The target is the WYL domain-containing protein from Bacillaceae, possibly one domain of a longer chain.

Target sequence: MINFIKRACDNKTPIQIIYIDNDHQISQRTIEVLAISQTTVKAYCYTKCQFRQFKLSNILSVGSIKQGRVS

Starting binder, a minibinder of 87 residues: ESIEEVFDGFIKEVEKTDPKMAKIFKKIFSDWLKKYKKNGGKLSALDLFEEVTKNKEAKKFLKKNSKAKKSFAKVIKKVSNIIAAQQ

In silico complex, binder last:
């Protein structure tokens, strides 16, 4: 997970995440990762049109925007 | 723990409160699992989340049942970890 997010940050590639918030709501979000710390991810969230920090421990899954399409 | 065992645990939990919803989740998970195996394990837990949320009954159930929602979050995380370990 962390290596995927680091690569997306370096490449400036938007990604999708499944995130659980403090109210236990689960959402899929499209983000551009701006910075990564040991515990948080700074990103622009396209889903909400705002900058946000996400807790790494609350990210349930990460992936490419195209949903892991295979041919 | 296999993806199938993760799914079965969730389905059995749902079955205790809503056997009809358990059948719906069983169908969604079965269809996803067939696709996952057919594509050589190249689907993601993001695709699983989308398949569940596309089903209006499953989406509504998870919105209204906080215990099932928390259990489903664990399913997503476990499946994501299993997929990552296989790569």
């Amino acid at each position: 997970m962390i290596n995927f997010i680091k690569r997306a940050c370096d490449n400036k590639t938007p990604i999708q995440i499944i995130y659980i918030d403090n109210d236990h709501q689960i959402s899929q979000r499209t983000i551009e990762v701006l910075a990564i710390s040991q515990t948080t991810v700074k990103a622009y969230c396209y889903t909400k049109c705002q900058f946000r920090q996400f807790k790494l421990s609350n990210i349930l899954s990460v992936g490419s925007i195209k949903q892991g399409r295979v041919s | 723990e296999s993806i199938e065992e993760v799914f079965d645990g969730f389905i059995k939990e749902v079955e205790k409160t809503d056997p009809k919803m358990a059948k719906i989740f069983k169908k969604i998970f079965s269809d996803w699992l067939k696709k996952y195996k057919k594509n050589g394990g190249k689907l993601s837990a993001l695709d699983l989340f989308e398949e569940v949320t596309k089903n209006k009954e499953a989406k509504k159930f998870l919105k209204k049942n906080s215990k099932a929602k928390k259990s489903f979050a664990k399913v997503i995380k476990k499946v994501s970890n299993i997929i990552a370990a296989q790569q």

Every structure and every statement about binding here comes from computation, not from an experiment.

The first design carries the mutation L46F, in helix 3 of the binder. In the starting binder, Leu46 packs against the target's Gln16, Ile17, Ile18, Val62 and Gly63, a patch built from two strands. With Phe46, predicted binding is improved, and this design becomes the incumbent. Phe46 keeps all of those contacts and adds the target's Gln28 and Ser61, while the binder's Lys69 swaps its hydrogen bond to target Gln25 for packing on target His24. The likely reason is size: a broad aromatic ring covers more of this mostly nonpolar patch than Leu does.

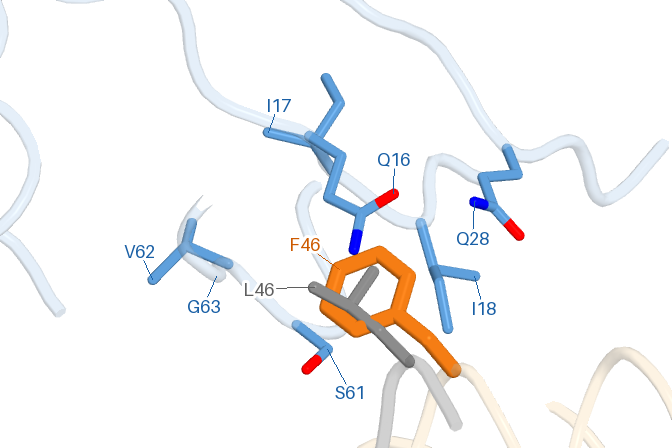
Close-up of L46F, with the old side chain in gray, the new one in orange and target residues Gln16, Ile17, Ile18, Gln28, Ser61, Val62 and Gly63 in blue. In every panel, a dashed line is a polar contact in that particular model; the description keeps to bonds found in a majority of the models.

The next design combines two mutations, D47E in helix 3 and S80D in helix 5. In the incumbent, the binder's Asp47 forms a salt bridge with the target's Lys66, and the binder's Ser80 hydrogen-bonds to and packs against the target's Ser61. Predicted affinity falls sharply, and the incumbent stays. The model no longer places the binder on the target with any confidence, so there are no new contacts to read. D47E keeps the negative charge and S80D adds one, which may make S80D the more disruptive change, but the pair cannot be separated here.

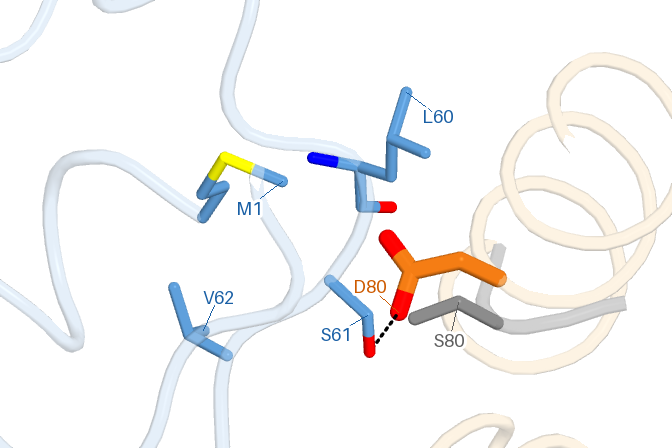
Close-up of S80D from the design that pairs it with D47E, with target residues Met1, Leu60, Ser61 and Val62.

F46K returns to the helix 3 position that now holds Phe. Phe46 of the binder lies across the target's Gln16, Ile17, Ile18, Gln28, Ser61, Val62 and Gly63. With Lys there, the design is far inferior by the score and is dropped. The predicted complex loses its confident arrangement, so where Lys46 would sit is unknown. A plausible reason is that a charged, flexible side chain is a poor substitute for an aromatic one against a surface that includes Ile17, Ile18 and Val62.

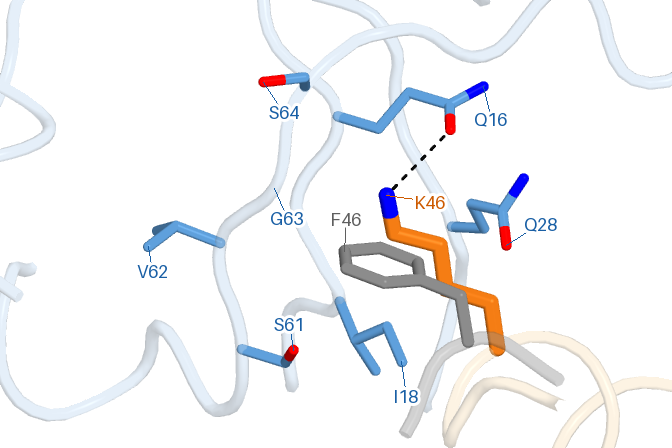
Close-up of F46K, with target residues Gln16, Ile18, Gln28, Ser61, Val62, Gly63 and Ser64.

Another double mutant follows, E50Q in helix 3 with S80D in helix 5. Glu50 of the binder has no lasting contact with the target in the incumbent, whereas the binder's Ser80 hydrogen-bonds to and packs against target Ser61. Predicted binding is much weaker, and neither mutation is kept. Yet the modelled contacts look healthy: Gln50 grazes target Gln28, Asp80 keeps both the hydrogen bond and the packing at Ser61, Lys69 hydrogen-bonds to target Gln25, and Ala73 packs on target Ile26. These contacts don't explain the drop, nor do they show which mutation is responsible.

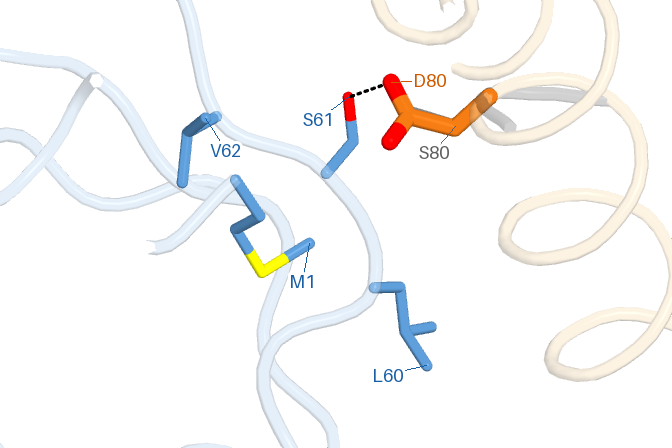
Close-up of S80D from the design that pairs it with E50Q, with target residues Met1, Leu60, Ser61 and Val62.

E50M tests the same helix 3 position alone, replacing a charged side chain with a nonpolar one. The incumbent's Glu50 makes no steady contact with the target. Predicted affinity falls, and the binder keeps its Glu. Met50 finds no steady partner on the target either, so the contacts leave the loss unexplained. What can be said is that a longer nonpolar side chain gains nothing visible here.

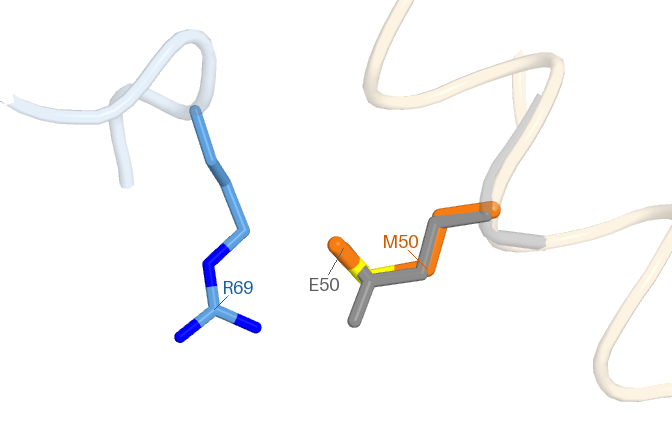
Close-up of E50M, with target residue Arg69.

F46M puts a flexible, nonpolar side chain where the binder's Phe46 covers target residues Gln16, Ile17, Ile18, Gln28, Ser61, Val62 and Gly63. By the score this design is inferior, and Phe46 remains. Met46 holds on to every one of those contacts except Gly63, and the binder's Glu50 even picks up a hydrogen bond to target Gln28. The loss therefore probably reflects the quality of the packing more than the number of neighbors: Met is nonpolar but lacks the broad, rigid ring of Phe.

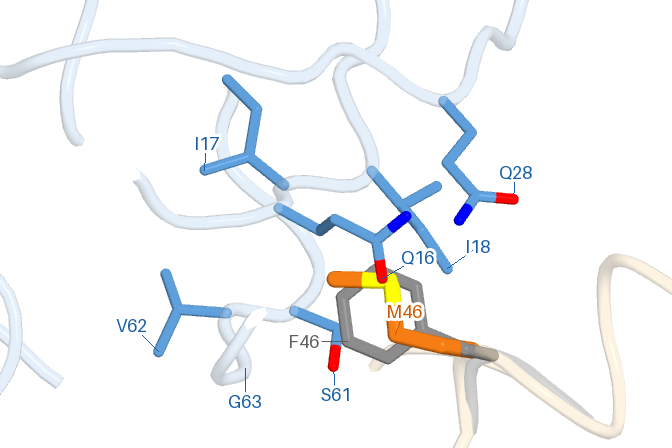
Close-up of F46M, with target residues Gln16, Ile17, Ile18, Gln28, Ser61, Val62 and Gly63.

E50A trims the helix 3 side chain at position 50 down to a methyl group. As before, the incumbent's Glu50 has no steady contact with the target to lose. Predicted binding is unchanged, and the incumbent stays as it is. Ala50 makes no steady contact either, which fits the result: removing the charge and most of the side chain takes nothing away from the modelled interface.

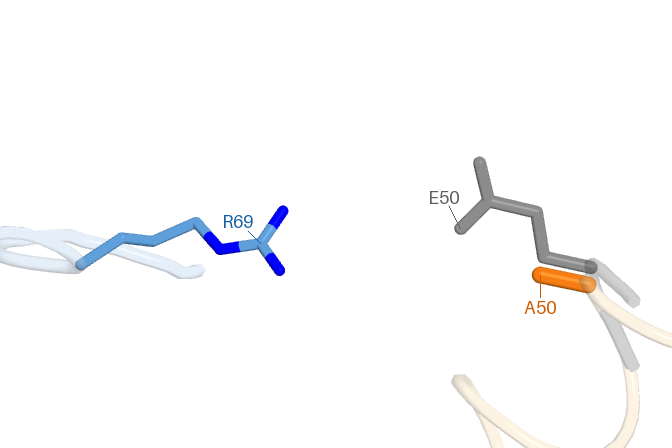
Close-up of E50A, with target residue Arg69.

A73I moves to helix 5 and enlarges a small side chain. Ala73 of the binder packs against the target's Leu60 in the incumbent. With Ile in its place, predicted binding is drastically reduced, and the mutation is discarded. The model loses confidence in how the two proteins fit together, so no contacts of Ile73 can be described. Ile is as nonpolar as the neighboring Leu60, so polarity is an unlikely culprit; its extra bulk may simply not fit where Ala does.

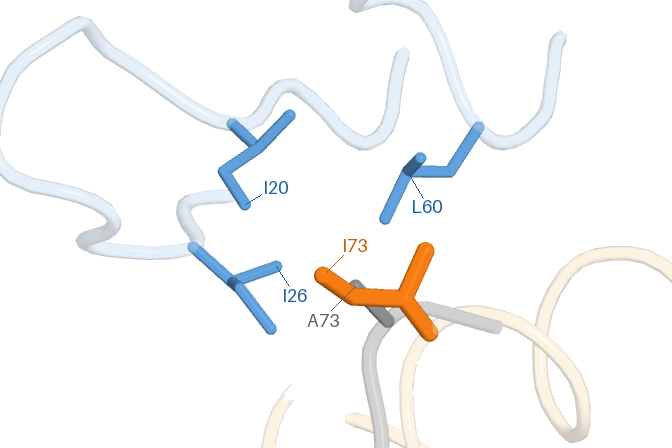
Close-up of A73I, with target residues Ile20, Ile26 and Leu60.

S66Y lies near the start of helix 5, where the incumbent's Ser66 has no steady contact with the target. The mutation brings in a large aromatic side chain that also carries a hydroxyl group. Predicted binding is unchanged, so Ser66 stays. Tyr66 does reach the target, hydrogen-bonding to and packing against His24, but the binder's Lys69 gives up its own packing on that same His24. One contact may be replacing another, leaving little net benefit.

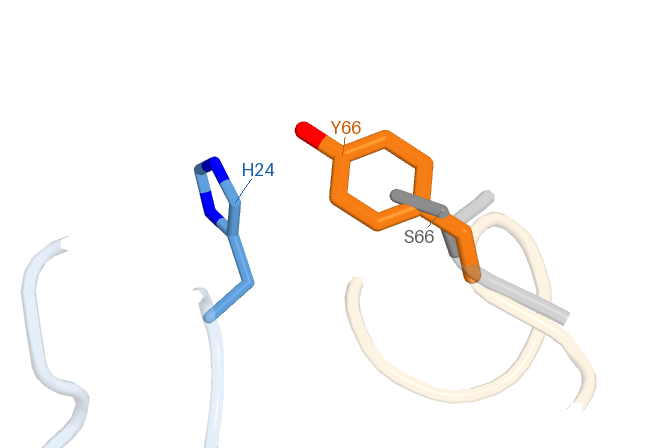
Close-up of S66Y, with target residue His24.

A73K goes back to the helix 5 Ala that packs on target Leu60, this time introducing a long, positively charged side chain. Predicted affinity falls by a large margin, and Ala73 is retained. Again the model gives no trustworthy placement of the binder, and the new side chain's surroundings can't be read. Lys and Ile differ in charge but are both much larger than Ala, so limited space is the simplest explanation that covers both.

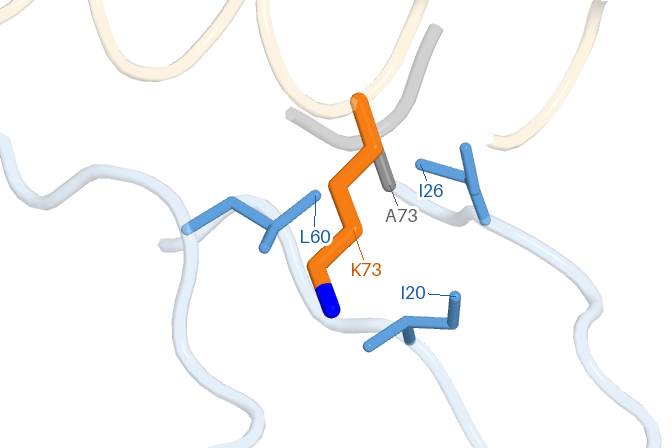
Close-up of A73K, with target residues Ile20, Ile26 and Leu60.

F49M replaces an aromatic side chain in helix 3, one turn along from Phe46. The binder's Phe49 packs on the target's Ile18, Ile26, Ser27 and Gln28. Predicted binding is weaker with Met, and Phe49 stays in the incumbent. Met49 still packs on Ile18 and Ile26 but no longer on Ser27 or Gln28. The smaller contact area is a reasonable explanation, since the new side chain is also nonpolar.

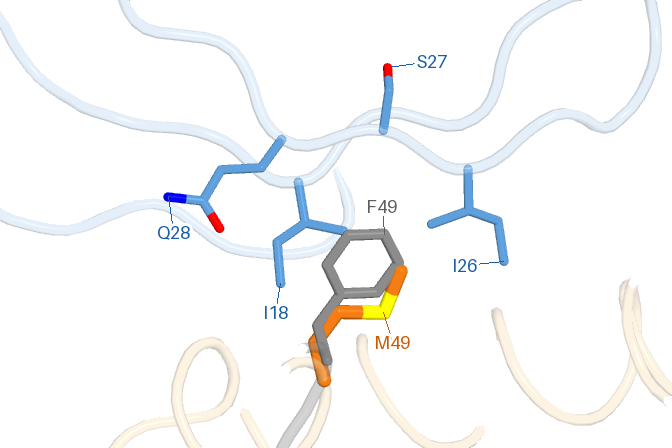
Close-up of F49M, with target residues Ile18, Ile26, Ser27 and Gln28.

K69M removes a positive charge from helix 5. In the incumbent, the binder's Lys69 packs on target residues His24 and Ile26. The new design is superior by the score and takes over as the incumbent. Met69 packs on Ile26 alone, so the gain doesn't come from touching more of the target. More likely, an uncharged, nonpolar side chain is a better match for Ile26 than a Lys, whose charge prefers water.

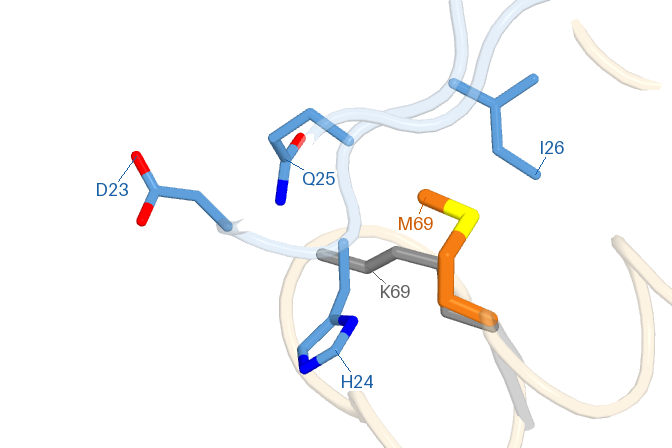
Close-up of K69M, with target residues Asp23, His24, Gln25 and Ile26.

The next design makes two mutations together, F49L in helix 3 and K70I in helix 5. Before the change, the binder's Phe49 packs on target residues Ile18, Ile26, Ser27 and Gln28, and its Lys70 packs on target His24. Predicted binding is stronger, and both mutations enter the incumbent. Leu49 keeps Ile18 and Ile26, Ile70 keeps His24, and the binder's Phe72 now packs on target Ile26. Losing a charge at position 70 may help, but the two effects can't be divided. Leu49 touches the same target residues as Met49 did in the earlier, weaker design, so contacts at position 49 don't explain the gain.

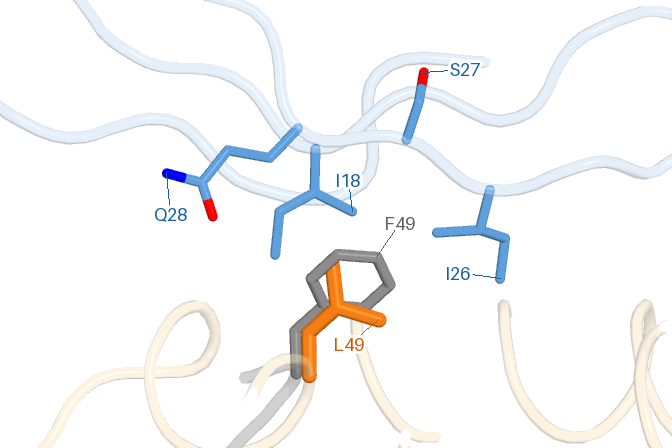
Close-up of F49L from the design that pairs it with K70I, with target residues Ile18, Ile26, Ser27 and Gln28.

S80N changes the helix 5 Ser that hydrogen-bonds to and packs against target Ser61. Asn is also polar and uncharged, but larger. Predicted affinity falls, and Ser80 is kept. Asn80 retains both the hydrogen bond and the packing at Ser61, so the listed contacts don't account for the loss. Its greater size may make for a less comfortable fit, though the model offers no direct evidence of that.

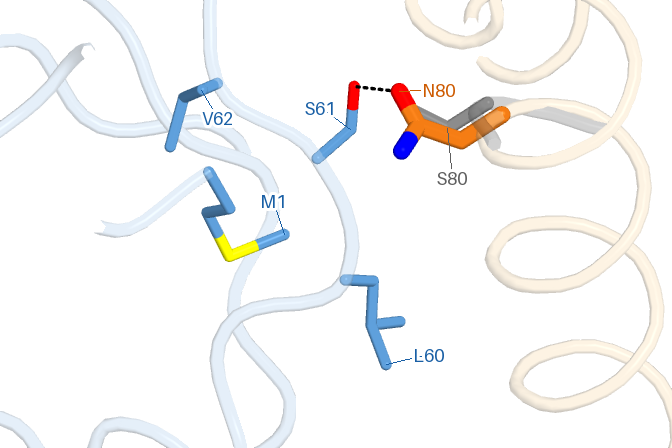
Close-up of S80N, with target residues Met1, Leu60, Ser61 and Val62.

T53Q lengthens a polar side chain in helix 3, at a position where the incumbent's Thr53 has no steady contact with the target. Predicted binding is unchanged, and Thr53 stays. Gln53 only just reaches the target's Ile26. A polar side chain gains little from a light touch on a nonpolar one, which is consistent with the flat result.

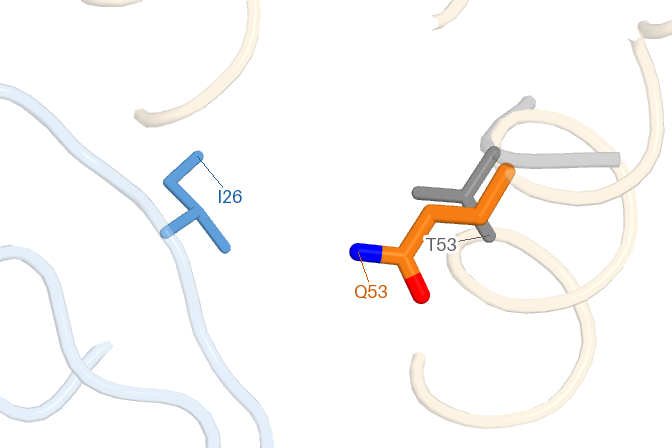
Close-up of T53Q, with target residue Ile26.

S66V revisits the helix 5 position where the incumbent's Ser66 makes only slight contact with target His24, now with a compact nonpolar side chain. The design is level with the incumbent by the score, and Ser66 is not replaced. Val66 packs more firmly on His24, yet this adds nothing to predicted binding. Contact with His24 from this position seems to be worth little.

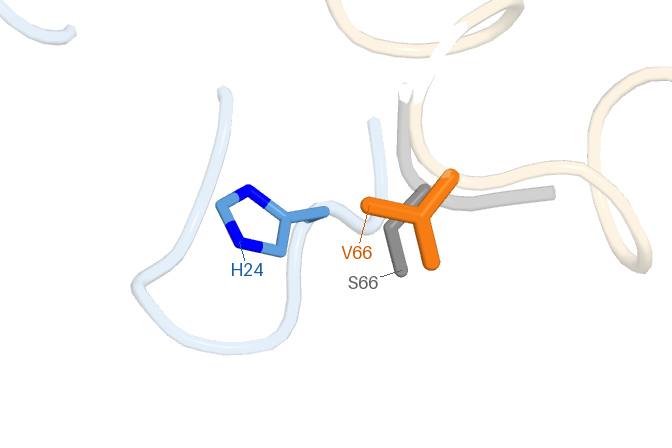
Close-up of S66V, with target residue His24.

The best design is therefore the one carrying L46F, K69M, F49L and K70I, and its predicted binding is far stronger than that of the starting binder.

Best design: ESIEEVFDGFIKEVEKTDPKMAKIFKKIFSDWLKKYKKNGGKLSAFDLLEEVTKNKEAKKFLKKNSKAMISFAKVIKKVSNIIAAQQ

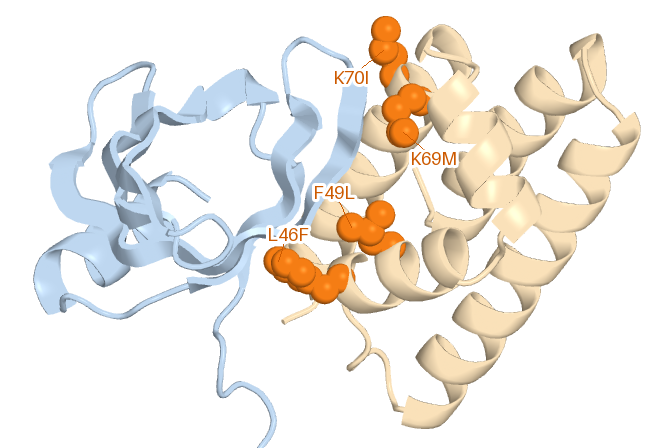
The whole complex of the best design, with the target in pale blue, the binder in pale orange and the side chains that differ from the start as orange spheres.

For this target, the predictions favor a binder that lays two helices over a largely nonpolar strand surface. Position 46 in helix 3 carries the broadest contact, across target residues Gln16 to Ile18, Gln28 and Ser61 to Gly63, and it wants a large aromatic: Phe is predicted to beat Leu and Met, and Lys is much worse. Position 49 needs a nonpolar side chain against target Ile18 and Ile26. Phe outscores Met there, while Leu is tested only alongside K70I, so its own value is uncertain.

In helix 5, Met is favored over Lys at position 69, next to target Ile26. Ile at position 70, against target His24, belongs to an improved pair but is not tested alone. Position 73 should stay small, because both Ile and Lys are predicted to be very damaging beside target Leu60. Ser suits position 80 at target Ser61: Asn is weaker despite keeping the same contacts, and Asp appears only in poor double mutants. The binder's Ile76, on target Ile18 and Leu60, and Lys77, on Leu60, also contribute contacts, but neither is varied.

Positions 50, 53 and 66 offer little to gain, although Met at 50 is best avoided. A new contact at the edge is no guarantee of stronger predicted binding, and keeping the old contacts is no guarantee against losing it.